Changes to a minibinder against phosphopantetheine adenylyltransferase

The target was phosphopantetheine adenylyltransferase from the Terrabacteria group.

Target sequence: MKRALCPGTFDPVTNGHLDIIERAAGLFDELVVAVALSADKGSGPLFSLDERCQFIRNAVAHLPNVSVEPFDTLLVDLAQRLDAHVIIKGLRAVTDFEREFQMAQLNYRLDPDIETMFIMSIPEYAYLSSSAVKEIAKHGGDVRGLVPDEVCQALAERLKRPR

Starting binder sequence: SFTEAQTARALAELARRGKDDPAAVREIRAEIRLFLRLFYGDDSDEALERYVREILPDLPEEDRQRFIQ

Co-folded model of the target and the binder:
Amino acid sequence: MKRALCPGTFDPVTNGHLDIIERAAGLFDELVVAVALSADKGSGPLFSLDERCQFIRNAVAHLPNVSVEPFDTLLVDLAQRLDAHVIIKGLRAVTDFEREFQMAQLNYRLDPDIETMFIMSIPEYAYLSSSAVKEIAKHGGDVRGLVPDEVCQALAERLKRPR
Amino acid sequence: SFTEAQTARALAELARRGKDDPAAVREIRAEIRLFLRLFYGDDSDEALERYVREILPDLPEEDRQRFIQ
């Protein structure tokens, strides 16, 4: 059995993420979308862990070999627990490749049986990020086509002007 | 970010493993210096110390010094 992980915060999931997830699901027997509990210091994620996981579950329901797993551990520990040997990351024009390369090297040192692989974003999503989506939505912009419809609605609700 | 948080967790785990393995610590330190050299053009001891303190702010000083020497 060949199982891979697609890890991230997914706050929220974008169609760029889903493009990578769908393409990775076609390459492996099983794909686990690994959703990190922890956020950066500061205000934390816009959406709860449960919300982030549910957005993804709904968006990948048509993919029978994809599951969603929350985690708050070292990524290599999760990979070992799930018997997954590949970490899949998307590579976009806005990706900080230096940081991704470093993470991959350190994870390899922790467990050399776990590979990190990159899938190139299609040009449509090359500049798409959760941060860009949140910024557009915060200013009343239209994010249809960039995120699932459910996420569009949730962003509009969550980013209403503060009281 | 996710990548920075996981990088920090990986470095912290490697620091813990390296308590009894000086060769492993030297290899990790060399990899960090190579990263700093290639992407920031500065692999000095001061740059290494800044990097370790920035990525691992909560690492006990004894463990942090193991990477800095």

All structures and binding outcomes here are computational predictions, and none was measured.

1. The first mutant combined T3A and L11Q in the binder's first helix. T3 had rested against target R99, E100 and M103 and hydrogen-bonded to E100, while L11 had touched target L106. The pair was expected to reduce affinity greatly, and no reliable bound arrangement emerged. Alanine lacks threonine's hydroxyl and glutamine is more polar than leucine, so either change could have been responsible.

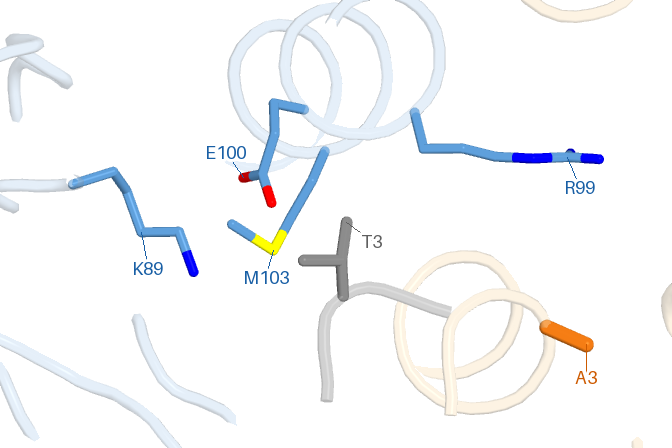
T3A, with the mutant laid onto the earlier design's pose near target K89, R99, E100 and M103; in the close-ups the old side chain is gray, the new one orange and the target's residues blue. Here and below, any dashes link polar atoms that lie close in one sampled model; a bond that most other predictions lack is treated as absent in the text.

2. A5E replaced a first-helix alanine that had made no consistent contact with the target. Affinity was expected to stay about the same. The glutamate found no lasting partner either, which probably explained the tolerance, although binder R9 lost its hydrogen bond to the backbone of target T73. The starting design remained the current lead.

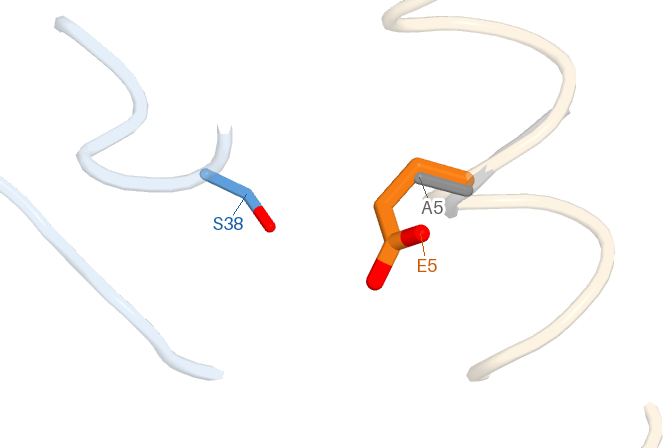
A5E beside target S38.

3. In the second helix, I28E put an acid in place of an isoleucine that had only grazed target R109. This was expected to reduce affinity, and the mutant was dropped. E28 formed a salt bridge with R109 and touched it and target L106, but binder L14 lost contact with target L106 and L110. The new charge pair may not have compensated for disturbing the hydrophobic packing nearby.

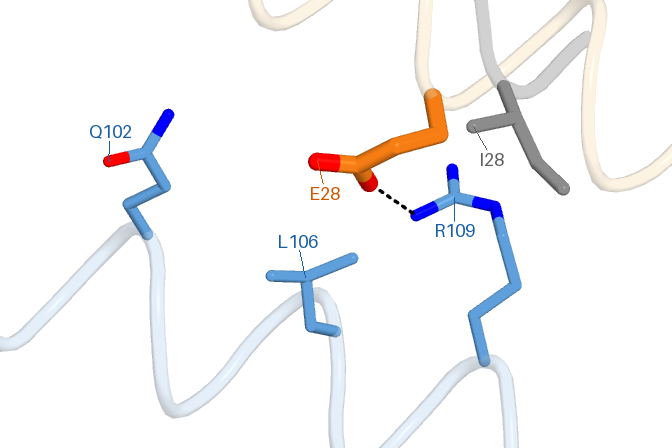
I28E with target Q102, L106 and R109.

4. L14I altered a first-helix leucine that had lain against target L106, R109 and L110. Little change in affinity was expected, and the current lead stayed. I14 kept L106 and L110 but let go of R109, while binder I28 gained contact with L106. A differently branched side chain of the same size apparently covered this patch about as well.

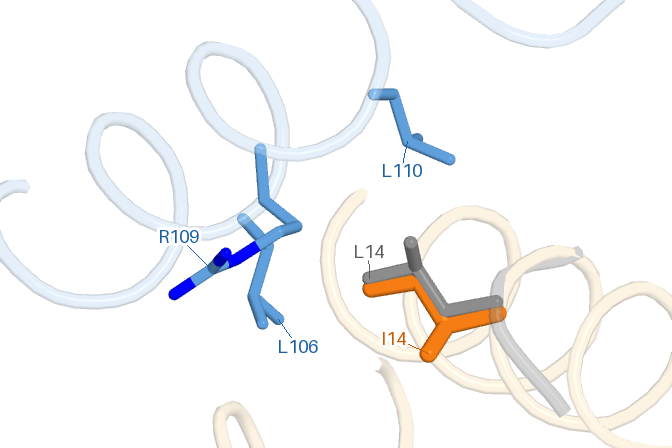
L14I with target L106, R109 and L110.

5. L11E introduced a charge at the binder leucine that had touched target L106. On its own, this change was expected to reduce affinity sharply, and the complex could not be modelled with confidence. A carboxylate is costly to bury, so it may have disrupted either the contact with L106 or the packing of the binder's own helices. It was not kept.

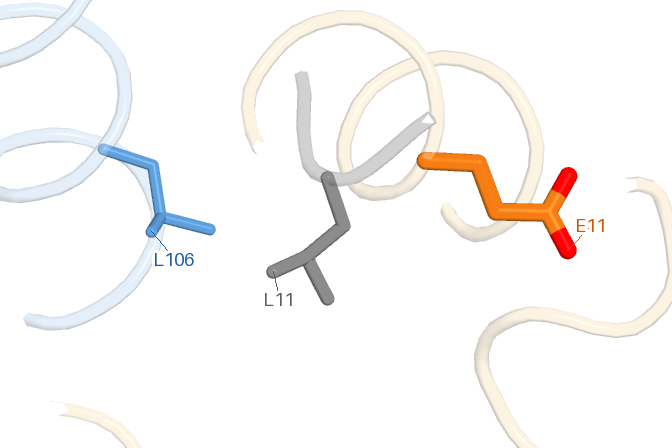
L11E, with the mutant laid onto the earlier design's pose near target L106.

6. The next mutant paired F2N with L11G. The ring of binder F2 had nestled against target P7, G8, A36 and F71, and L11 had met target L106. A large reduction in affinity was expected, again without a dependable bound structure. Both changes removed hydrophobic bulk, and glycine also tends to destabilize helices, but their effects could not be separated. The current lead was unchanged.

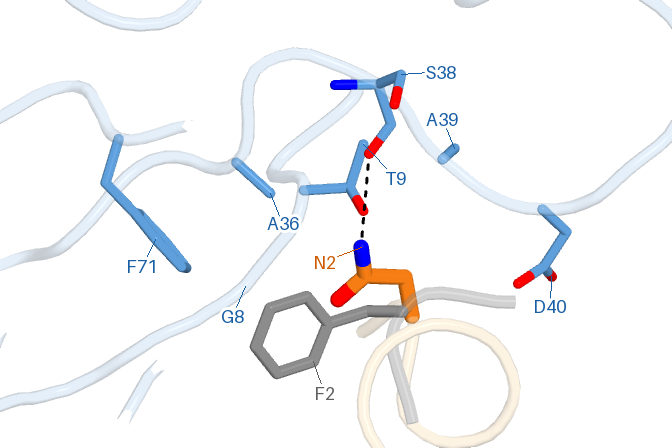
F2N among target G8, T9, A36, S38, A39, D40 and F71.

7. I28L swapped the binder isoleucine at the edge of target R109 for its isomer. The change was expected to enhance affinity, and this mutant became the current lead. L28 settled more fully against R109, although binder L11 drew back from target L106. Leucine may have reached the arginine's aliphatic stem without the cost of the charge that glutamate had brought.

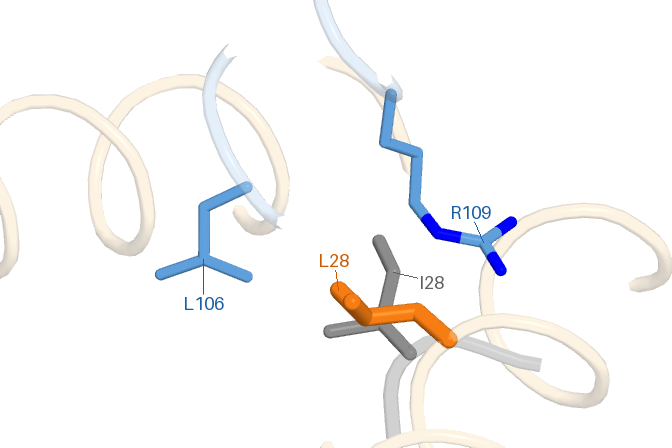
I28L with target L106 and R109.

8. L11V was combined with E54R in the third helix. In the current lead, L11 had only brushed target L106, and E54 had formed a salt bridge with target R99. Affinity was expected to be essentially unchanged, so neither change was kept. V11 made contact with L106, while R54 put a positive charge near R99. Binder R9 gained contact with target T73, and binder L28 and F39 lost target R109 and F97, respectively. Gains and losses may have cancelled, but a hydrophobic valine appeared acceptable at position 11.

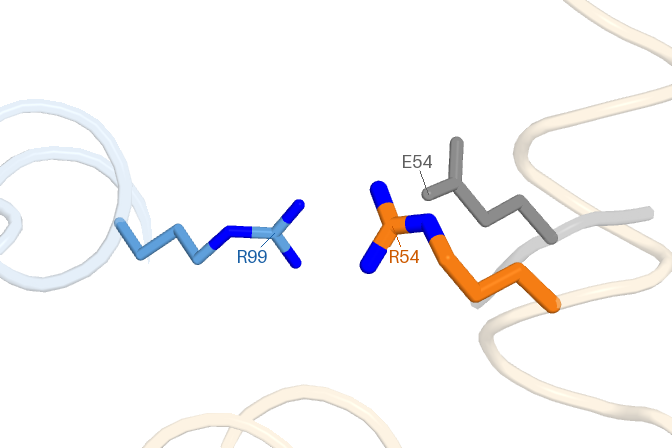
E54R near target R99.

9. L14Q came together with L28I, which restored the original isoleucine. L14 had touched target L106, R109 and L110, and L28 had leaned on R109. The combination was expected to enhance affinity and became the current lead. Q14 kept the leucine's partners and added a hydrogen bond to the backbone of L106, while I28 had no lasting target contact.

Elsewhere, binder L11 and R17 gained contact with target L106 and L110, respectively, and binder E31 gained a backbone hydrogen bond with target Q102. Binder E27 lost its salt bridge to R109, and binder F35 left target E98 and Q102. Only Q14 now distinguished the sequence from the start, so it may have helped in this background, but the broad rearrangement left the reason uncertain.

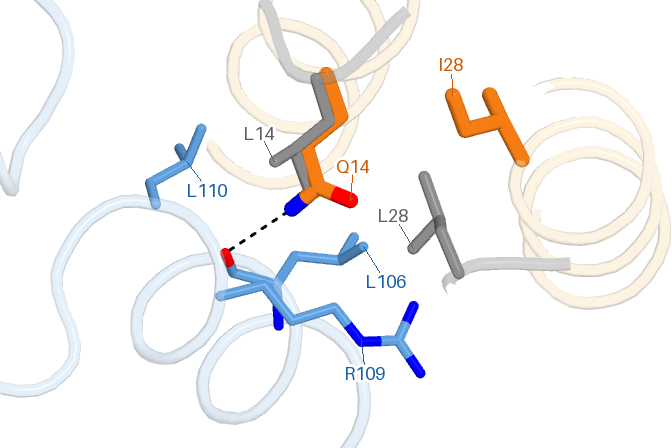
L14Q and L28I with target L106, R109 and L110.

10. Y51L changed a third-helix tyrosine that had touched target Q102 in the starting design but had no regular target contact in the current lead. Enhanced affinity was expected, and the change was carried forward. L51 did not engage the target either, so the contacts offered no explanation. An indirect effect on how the binder's helices fitted together was one possibility.

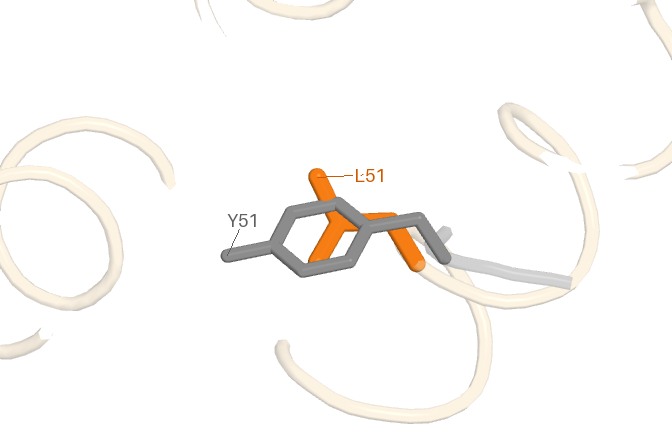
Y51L, with no target residue close enough to be drawn.

11. Q14L restored leucine where binder Q14 had touched target L106, R109 and L110 and hydrogen-bonded to the L106 backbone. This was expected to enhance affinity, making the mutant the current lead. L14 kept the same neighbors without the hydrogen bond. Leucine plausibly suited this largely hydrophobic patch, yet glutamine had been favored while Y51 was present. The preference may have depended on the rest of the binder, or reflected variability in the predictions.

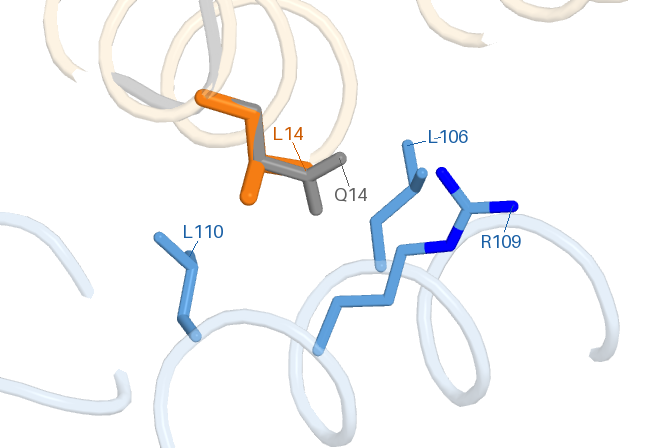
Q14L with target L106, R109 and L110.

12. A5L and F39Y enlarged two binder side chains. A5 had by now come to touch target A39, and F39, in the second helix, had rested against target R99. No appreciable shift in affinity was expected, and the current lead stayed. L5 touched target S38 instead, Y39 remained against R99, and binder R9 lost its hydrogen bond to the backbone of target D72. Both positions seemed to have room for more bulk without clearly benefiting from it.

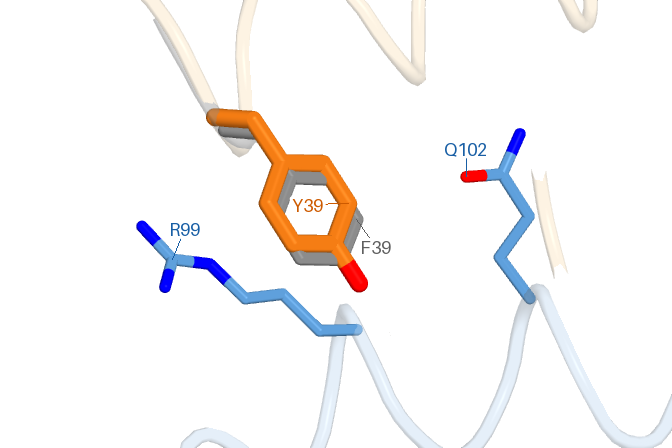
F39Y with target R99 and Q102.

13. E31V altered a well-connected glutamate in the second helix. E31 had hydrogen-bonded to target Q102 through both side-chain and backbone interactions, touched target L106 and formed a salt bridge with target R109. The mutant was expected to reduce affinity and was set aside. V31 retained the backbone bond and the L106 contact but lost the polar side-chain interactions. That loss probably outweighed a new contact from binder T7 to target M103 and a hydrogen bond from binder Y40 to target K41.

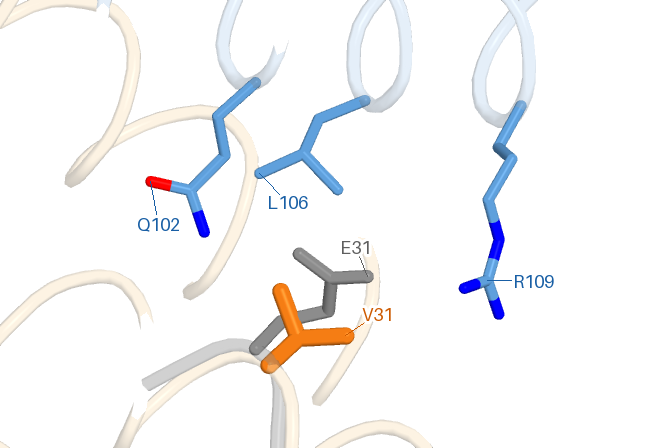
E31V with target Q102, L106 and R109.

14. E27F and F39I were both in the second helix. In the current lead, E27 had formed a salt bridge with target R109, and F39 had touched target R99. Affinity was expected to hold roughly steady, and neither change was adopted. F27 lay against target L106 and R109, I39 stayed on R99, and binder Q6 gained contact with target M103. The added packing may have made up for the missing salt bridge.

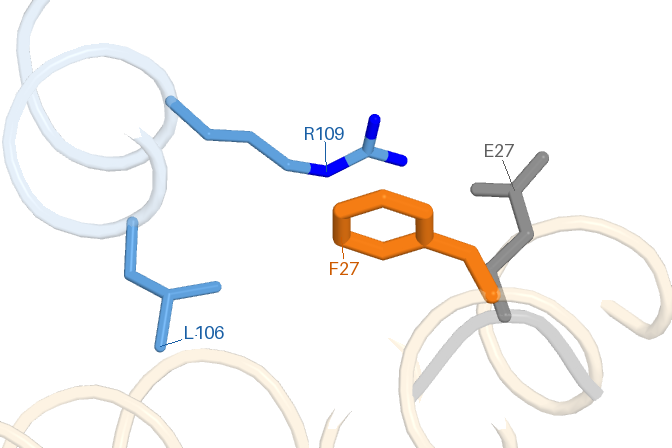
E27F with target L106 and R109.

15. A5R was paired with E31Q. Binder A5 had touched target A39, while E31 had engaged target Q102, L106 and R109. The mutant was expected to have much the same affinity as the current lead, which was retained. R5 lay against target S38, hydrogen-bonded to it and target T9, and formed a salt bridge with target D40. Q31 lost the R109 salt bridge but kept the L106 contact and the hydrogen bonds to Q102. The contrast with valine suggested that hydrogen bonding mattered more than charge at position 31, although R5 could have masked a loss.

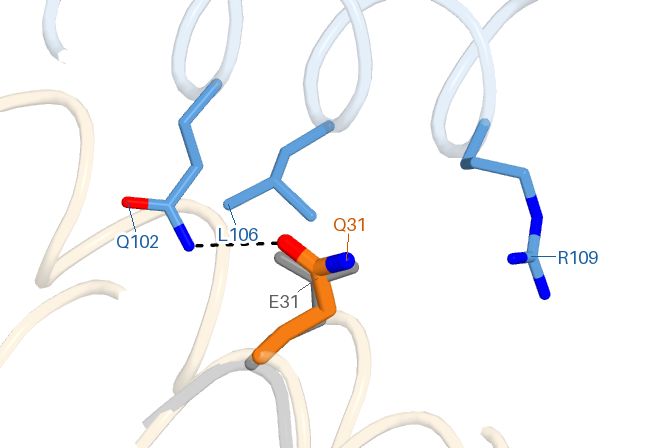
E31Q with target Q102, L106 and R109.

16. R17A shortened a first-helix arginine that had hydrogen-bonded to the backbone of target L110. This was expected to leave affinity about where it was, so the current lead stood. A17 made no persistent target contact. The lost bond had probably been worth little, as is common when water can readily take a flexible side chain's place.

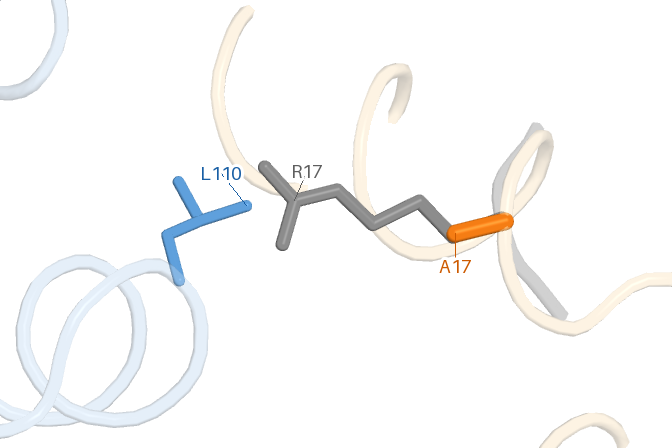
R17A near target L110.

17. L11F and L34A enlarged one binder leucine and trimmed another. L11 had touched target L106, and L34, in the second helix, had sat against target Q102. Together the changes were expected to reduce affinity, and they were dropped. F11 still met L106, but A34 scarcely reached Q102. Binder E31 lost its side-chain hydrogen bond to Q102 and its contact with L106, while binder R9 gained contact with target T73. Crowding by the ring, a gap left by alanine, or both could have unsettled this region.

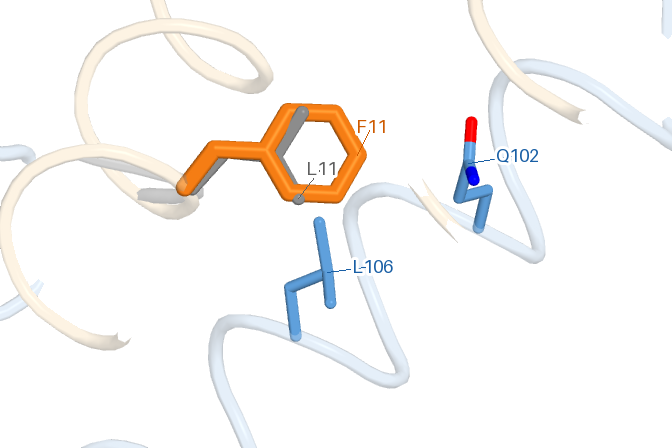
L11F with target Q102 and L106.

18. L38M changed a second-helix leucine that had lain against target E98 and R99 and shared a backbone hydrogen bond with R99. Its expected effect on affinity was negligible, and it was not kept. M38 preserved those interactions and also reached target Q102. The flexible methionine seemed to fill much the same role as leucine.

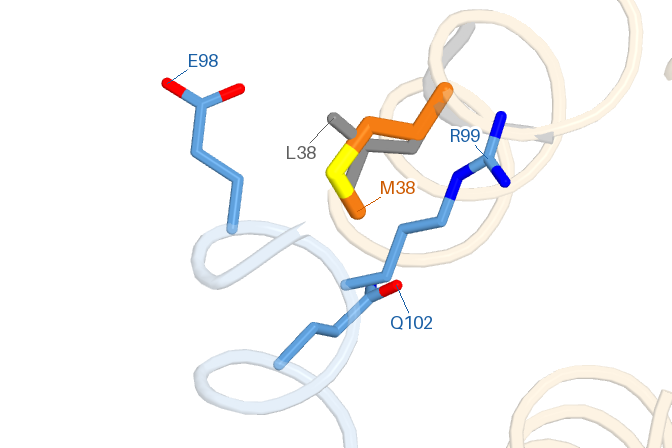
L38M with target E98, R99 and Q102.

The best design overall was the mutant from step 11, which was expected to enhance affinity greatly over the start and had a confidently modelled interface. Because positions 14 and 28 had returned to their original residues, its only net change was Y51L. L51 had no direct target contact, so the predicted gain was presumably indirect.

Final binder sequence: SFTEAQTARALAELARRGKDDPAAVREIRAEIRLFLRLFYGDDSDEALERLVREILPDLPEEDRQRFIQ

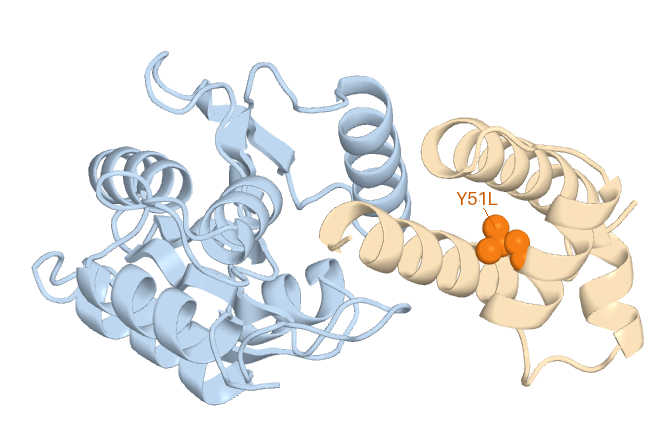
The whole final complex, with the target pale blue, the binder pale orange and the side chain that differs from the start shown as orange spheres.

For this target, the predictions favored an interface carried by the binder's first two helices, with hydrophobic cover over target L106 and L110. Binder A10, L11 and L14 supplied that cover. Position 11 appeared to need a medium-sized hydrophobic residue, and position 14 accepted leucine, isoleucine or glutamine, with leucine preferred in the final background. Around target Q102 and R109, the predictions favored a hydrogen-bonding side chain at binder position 31, such as glutamate or perhaps glutamine. Binder L34 also rested against Q102, and hydrophobic residues at binder positions 38 and 39 lay against target R99.

Near the binder's N terminus, the aromatic F2 sat against target P7, G8, A36, F71, L75 and M103, and T3 hydrogen-bonded to target E100. Binder Q6 and R9 bonded to the target backbone between D72 and L75, and R9 also paired with the D72 charge. These residues looked worth preserving, although none was changed alone. Binder positions 5, 17 and 27 seemed more forgiving, and leucine was favored over tyrosine at 51.

The predictions argued against glutamate at binder positions 11 and 28, against valine at 31, and against combining L11F with L34A. Mutants with glutamine or glycine at 11 also fared very poorly, though each carried a second change. A new salt bridge was not in itself enough to enhance predicted affinity.